Reshaping a Minibinder on the Surface of RuvA

The surface that this binder covered was largely helical, with exposed alanine, valine and leucine side chains lying among charged ones. It belonged to RuvA, a subunit of the Holliday junction branch migration complex from Actinomycetota. All structures and binding outcomes described here were computed, and none was measured.

Target sequence: MIGSLRGTVLERFTPATVLLEVAGVGYLCTVTSATFAELEPTVSTFLHVHQHIREDAHTLFGFSTRVERDTFNVLIATHGIGPSMAMAILSTYSPTALVTVVTSGDTAALTVVPGVGKKTAERLMVELKSRLNLEGLSVVDPTDSVQSSAADVREALTALGYGTDEIRDTMRQLTNADNPETMLRDALALLGARRAG

Starting binder, 78 residues: SLQERLLDFADELINMLTEFKAAAEGKDALLVEIYQNLIDKFREKRRQIAAGDEDAMRYLMKNGPAFYTLFSRLKANQ

Backbone model:
Amino acid sequence: MIGSLRGTVLERFTPATVLLEVAGVGYLCTVTSATFAELEPTVSTFLHVHQHIREDAHTLFGFSTRVERDTFNVLIATHGIGPSMAMAILSTYSPTALVTVVTSGDTAALTVVPGVGKKTAERLMVELKSRLNLEGLSVVDPTDSVQSSAADVREALTALGYGTDEIRDTMRQLTNADNPETMLRDALALLGARRAG
Amino acid sequence: SLQERLLDFADELINMLTEFKAAAEGKDALLVEIYQNLIDKFREKRRQIAAGDEDAMRYLMKNGPAFYTLFSRLKANQ
């Protein structure tokens, strides 16, 4: 049973598979789209792994955080959610965002997930609400998500049309990055000086 | 329809932003301005989507989850 891997990325295969070398052994890992974008060749990383065993195949699903892996496990245990759909969900929403979608009953947000139509979204909402109520799913941990907060702010700045290099340089200048609201404010203030000038 | 669902999604983003703007009023004028600018941006996208603008639909599908994710994290930290 493989539960984690620490290694170096050798190759990436679109849409979402990485070849991770660990002590001379190459492991093919399916990852979220955000993790795929971060894991360029030569990058060293640690992945939390779910080993999915089928009669004719073993698939490794890799996650940047333990909370993502735990959320994946909850999703695939839910009736009607397979690994492919669970990865699509986690490629669209972080565990934190997914909890908000479910607790608020925001079915429209689920239909944004590729491969999830109205009928599927309505069924998933019912199943996931039941699972949150019964299992006390706690996928949100503000203290564990400092790096995730910076990634979330970076994605929002990208969505506003800022370039990767200027976002990186701006985020590097932030000295107190504990709060995504403060990160966003300070980043936009620095980037806004360029727009005003 | 996809159009209707994207209108609902845009409304949810605007509602979340409105709540955060209200929480920042009287405390942080820069945040109030930032949240208002985002509200105005998503109201314009909503208007475009209601008119059948496919580029606006694609924009919200591609970029809306990033904002939803960010504001969900803010809500969890309250």

All three binder helices reached the target. Helix 1 lay near target A109 and V112, helix 2 met target L160, E181 and R185, and helix 3 touched both regions. Each variant was made from the running best, initially the starting design, and compared with it.

The first edit was F67K, and its predicted effect on binding was strongly unfavorable. Binder F67, in helix 3, had rested against target A156, A159 and L160. With lysine there, the binder could not be placed reliably on the target. Presumably this nonpolar patch, well suited to an aromatic ring, offered nothing to offset the cost of burying a charge.

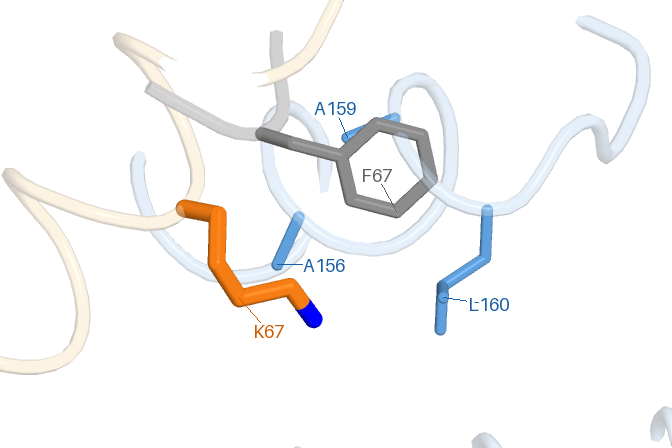
F67K beside target A156, A159 and L160, with the old side chain in gray, the new one in orange and target residues in blue. Dashes in these pictures mark polar contacts in a single prediction; some don't hold up in repeat predictions, and the text doesn't count them.

When N63M and T69V were put into helix 3 together, predicted affinity fell sharply. Binder N63 had touched target A159, and binder T69 had touched target A97. Both edits replaced polar groups with nonpolar ones, which might seem suitable beside alanines, yet the modelled complex became uncertain. The loss could not be assigned to either edit alone.

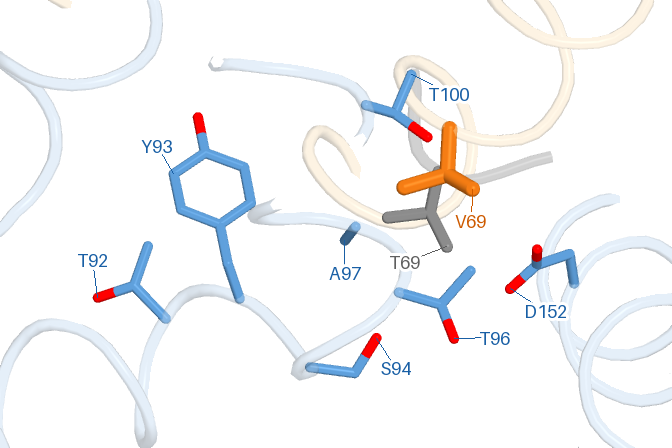
T69V among target residues including Y93, A97, T100 and D152.

Carrying L70K, the binder was expected to bind less readily. The leucine in helix 3 had lain against target D152, so a lysine might have formed a salt bridge. Instead, the binder adopted a different pose, in which K70 had no consistent partner. A nearby opposite charge was apparently too little to make up for the lost leucine packing.

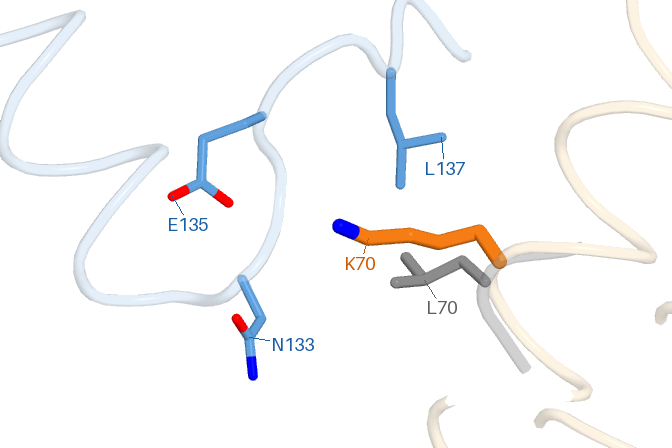
L70K, with the old binder laid onto the new pose and target N133, E135 and L137 drawn.

Relative to the running best, F67I was predicted to bind worse. Isoleucine kept the position nonpolar, but no dependable pose emerged to show whether it still reached target A156, A159 and L160. The penalty was milder than with lysine, suggesting that hydrophobicity helped but that the patch also favored the reach and flat face of the ring.

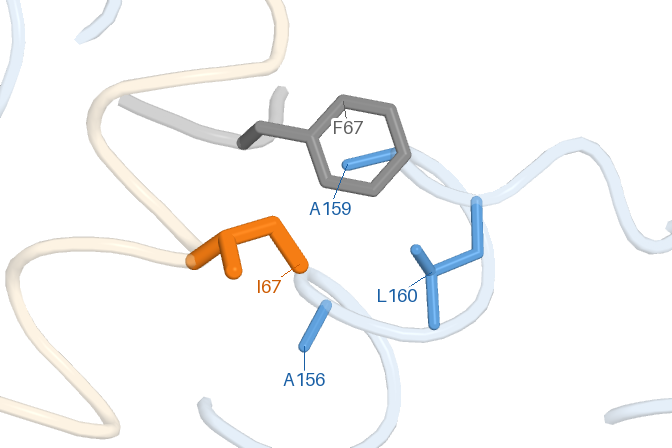
F67I beside target A156, A159 and L160.

The variant combining D28Q and Y59L was modelled next, and its binding was judged far worse. Binder D28, in the loop before helix 2, had formed a salt bridge with target R185, while binder Y59 in helix 3 had made a hydrogen bond to the backbone of target A159. The edits removed both the charge and the hydroxyl, and the binder's placement became unclear. Their separate costs could not be read from this pair.

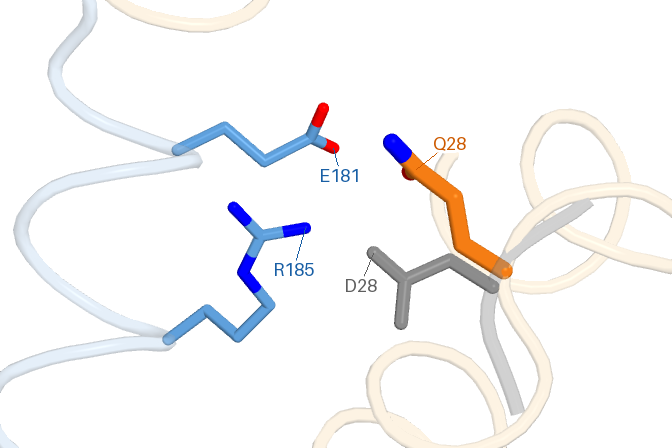
D28Q near target E181 and R185, with the variant laid onto the earlier design's pose.

For L38Y, in helix 2, the computed effect on binding was strongly unfavorable. The leucine had made a nonpolar contact with target L160, whereas the tyrosine variant gave no trustworthy complex. A larger, rigid ring tipped with a hydroxyl may have been too much for a space that suited leucine.

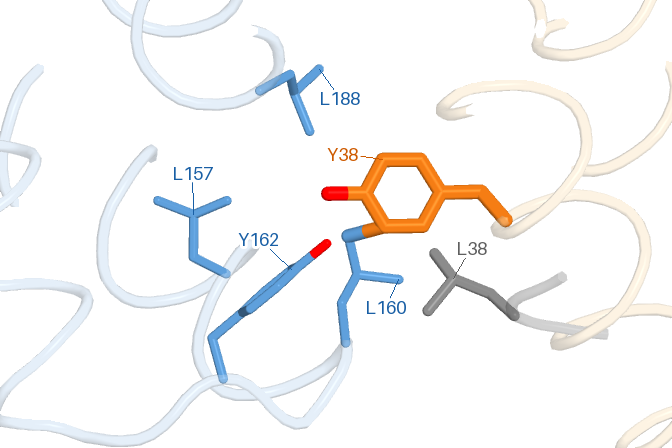
L38Y among target L157, L160, Y162 and L188.

When M61Q was introduced into helix 3, predicted affinity rose greatly. Methionine had only grazed target V112, and glutamine did much the same, so the contacts did not explain the size of the gain. A polar amide may simply have suited the rim of the interface better. This variant became the running best, and M61Q was carried forward.

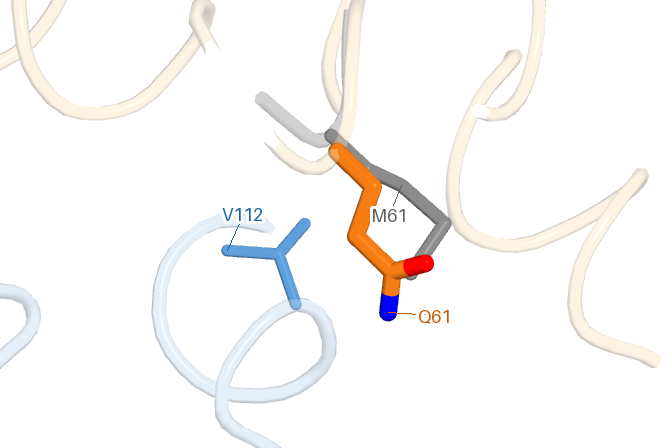
M61Q beside target V112.

With E12V and D55E added, the binder was expected to bind far more readily. Binder E12, in helix 1, had held its negative charge close to that of target D106. Valine kept the contact without the charge, plausibly relieving repulsion. Binder position 55, in helix 3, had no lasting target contact before or after. Elsewhere, hydrogen bonds appeared from binder Y68 to the backbone of target V101 and from binder K75 to target S104. Neither edit was tested alone, so the gain belonged to the pair, and both joined M61Q in the running best.

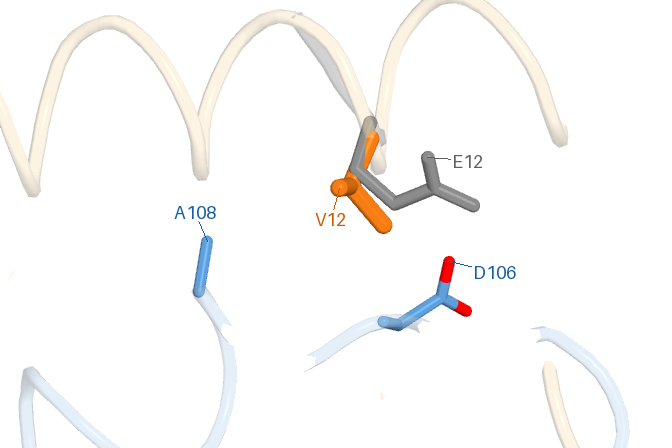
E12V beside target D106 and A108.

Against this new running best, Y59I was predicted to bind about equally well. Isoleucine gave up the hydrogen bond to the backbone of target A159 and found no regular partner, and binder K41 lost touch with target L160. These contacts therefore seemed dispensable in this background. The edit brought no advantage and was not kept.

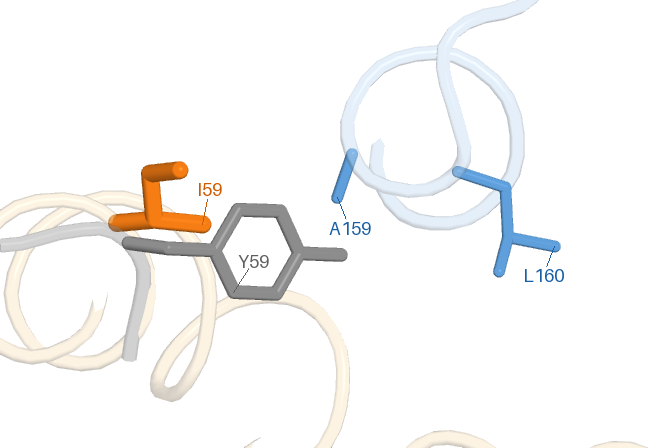
Y59I beside target A159 and L160.

The R73N variant was compared with the running best, and its modelled binding was worse. In helix 3, arginine had stretched along target S148, S149 and P180, forming a hydrogen bond to S149 and a salt bridge with target D152. The shorter, neutral asparagine managed only a hydrogen bond to D152. Binder L70 also parted from target A156, and binder N77 from target P180. Both length and positive charge probably mattered here.

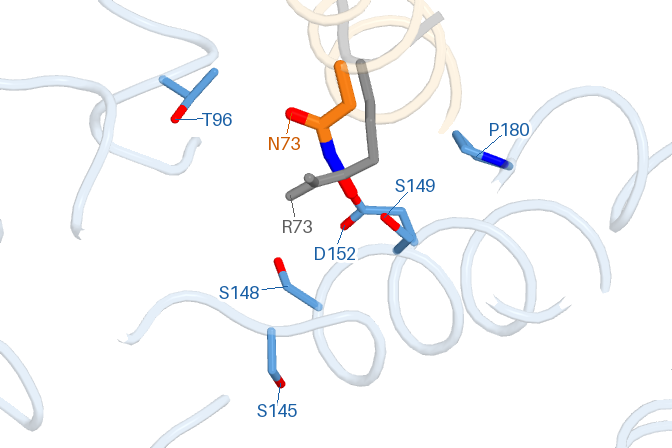
R73N among target residues including S148, S149, D152 and P180.

The predicted effect of F9Y, in helix 1, was neutral for binding. Tyrosine preserved the ring's contacts with target A108, A109 and V112 and added a hydrogen bond to target Y93. That bond may only have repaid the cost of taking the hydroxyl out of water. The running best retained phenylalanine.

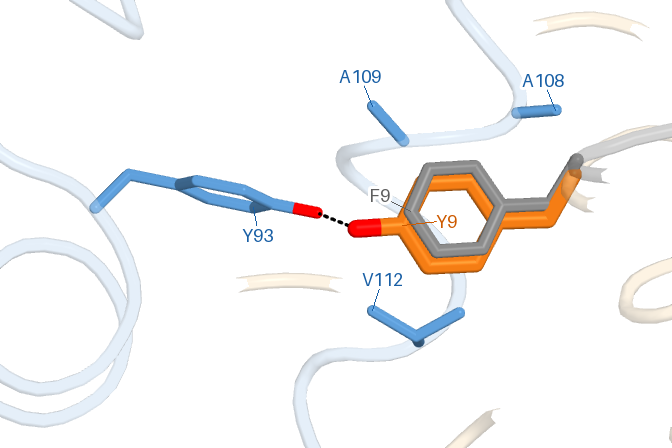
F9Y beside target Y93, A108, A109 and V112.

When K75Q was put into helix 3, predicted affinity held roughly steady. Glutamine made a hydrogen bond to target S104, as lysine had. Because serine is uncharged, a neutral amide could apparently serve it as well as a charged amine. The edit was not carried forward.

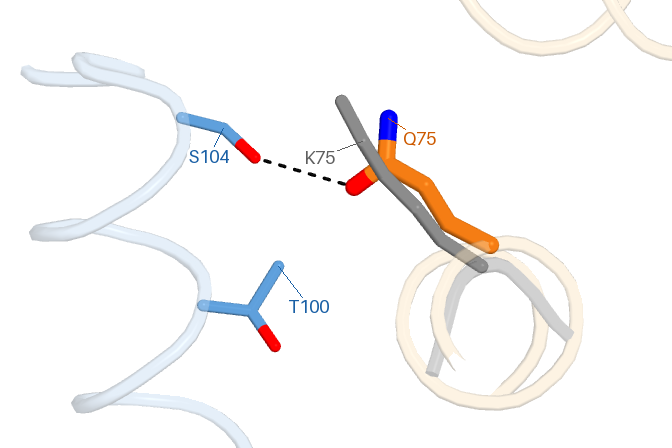
K75Q beside target T100 and S104.

Bearing S72E in helix 3, the binder was expected to bind less readily. Serine had fitted against target A97 and T100. Glutamate kept the T100 contact and made a hydrogen bond to target S104, but brought its negative charge near target D106. Binder V12 lost contact with D106, and the bonds from binder Y68 and K75 to target V101 and S104 disappeared. Repulsion and the disturbance of neighbors likely outweighed the one new bond.

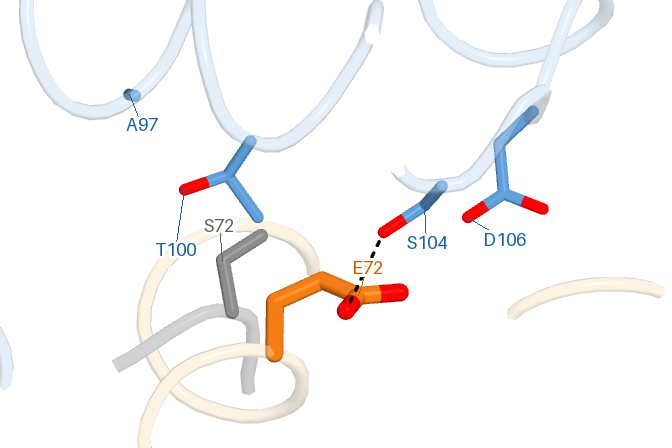
S72E among target A97, T100, S104 and D106.

Relative to the running best, F67R was predicted to bind far worse. Of the ring's target partners, arginine retained A159 but lost A156 and L160. The disruption spread to the other helices, where binder F9, L31 and I34 parted from target A108, E181 and R185, respectively. As with lysine, a long charged chain seemed a poor cover for this nonpolar patch.

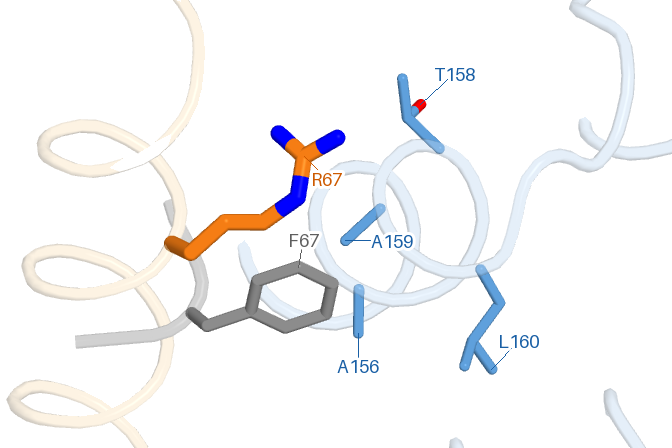
F67R beside target A156, T158, A159 and L160.

The S72D variant was modelled in turn, and its binding was judged worse. Aspartate touched target T100 and formed a hydrogen bond with it, but left target A97. The bonds from binder Y68 to the target V101 backbone and from binder K75 to target S104 were again lost. Both acids thus disturbed the same network, suggesting that this position suited a small, uncharged side chain.

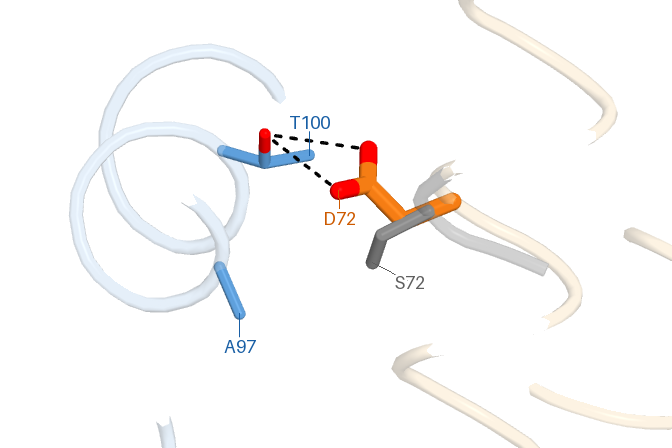
S72D beside target A97 and T100.

For N77S, near the end of helix 3, the computed effect on binding was neutral. Serine leaned on target P180 just as asparagine had, so the contact apparently did not require the amide. The running best stayed unchanged.

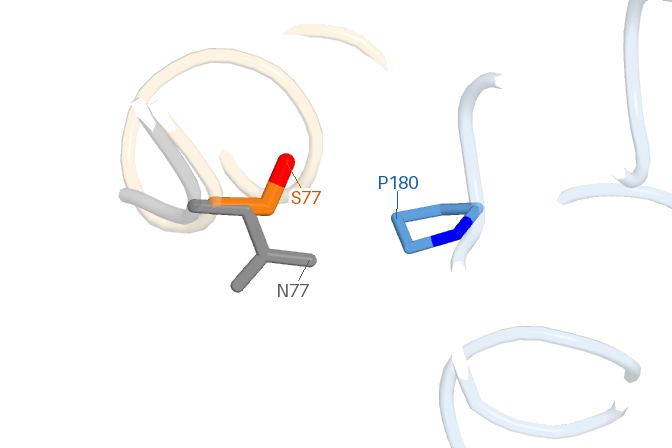
N77S beside target P180.

The best design overall carried E12V, D55E and M61Q, and was predicted to bind far better than the start. Its interface was modelled with confidence, and in that final model binder Q61 made a hydrogen bond to the backbone of target V112, a possible clue to the value of that edit.

Final binder sequence: SLQERLLDFADVLINMLTEFKAAAEGKDALLVEIYQNLIDKFREKRRQIAAGDEEAMRYLQKNGPAFYTLFSRLKANQ

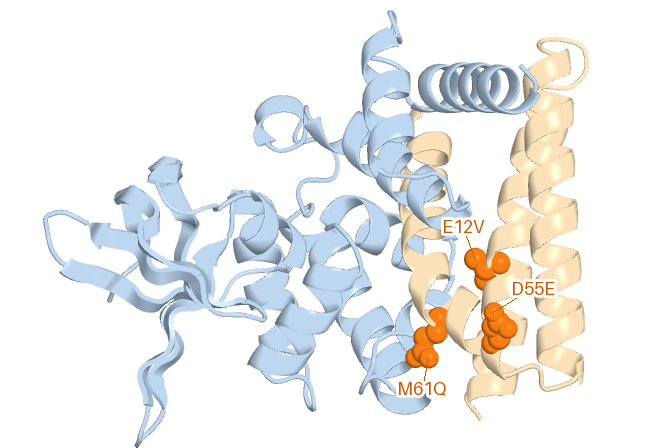
The whole final complex, with the target in pale blue, the binder in pale orange and the side chains changed by E12V, D55E and M61Q as orange spheres.

Taken together, the predictions favored a nonpolar center on the binder: phenylalanine at 67 over target A156, A159 and L160, supported by leucines at 38 and 70. Around it, they favored arginine at 73 for target D152, a small neutral residue at 72 and glutamine at 61. Uncharged valine at 12, facing target D106, was favored in combination with glutamate at 55. Either aromatic ring served at binder position 9, and positions 59, 75 and 77 tolerated the single edits tried. The predictions argued against positive charge at 67 or 70, a smaller side chain at 67, tyrosine at 38, and the pairs N63M with T69V and D28Q with Y59L. They also disfavored acidic side chains facing the target surface between T100 and D106.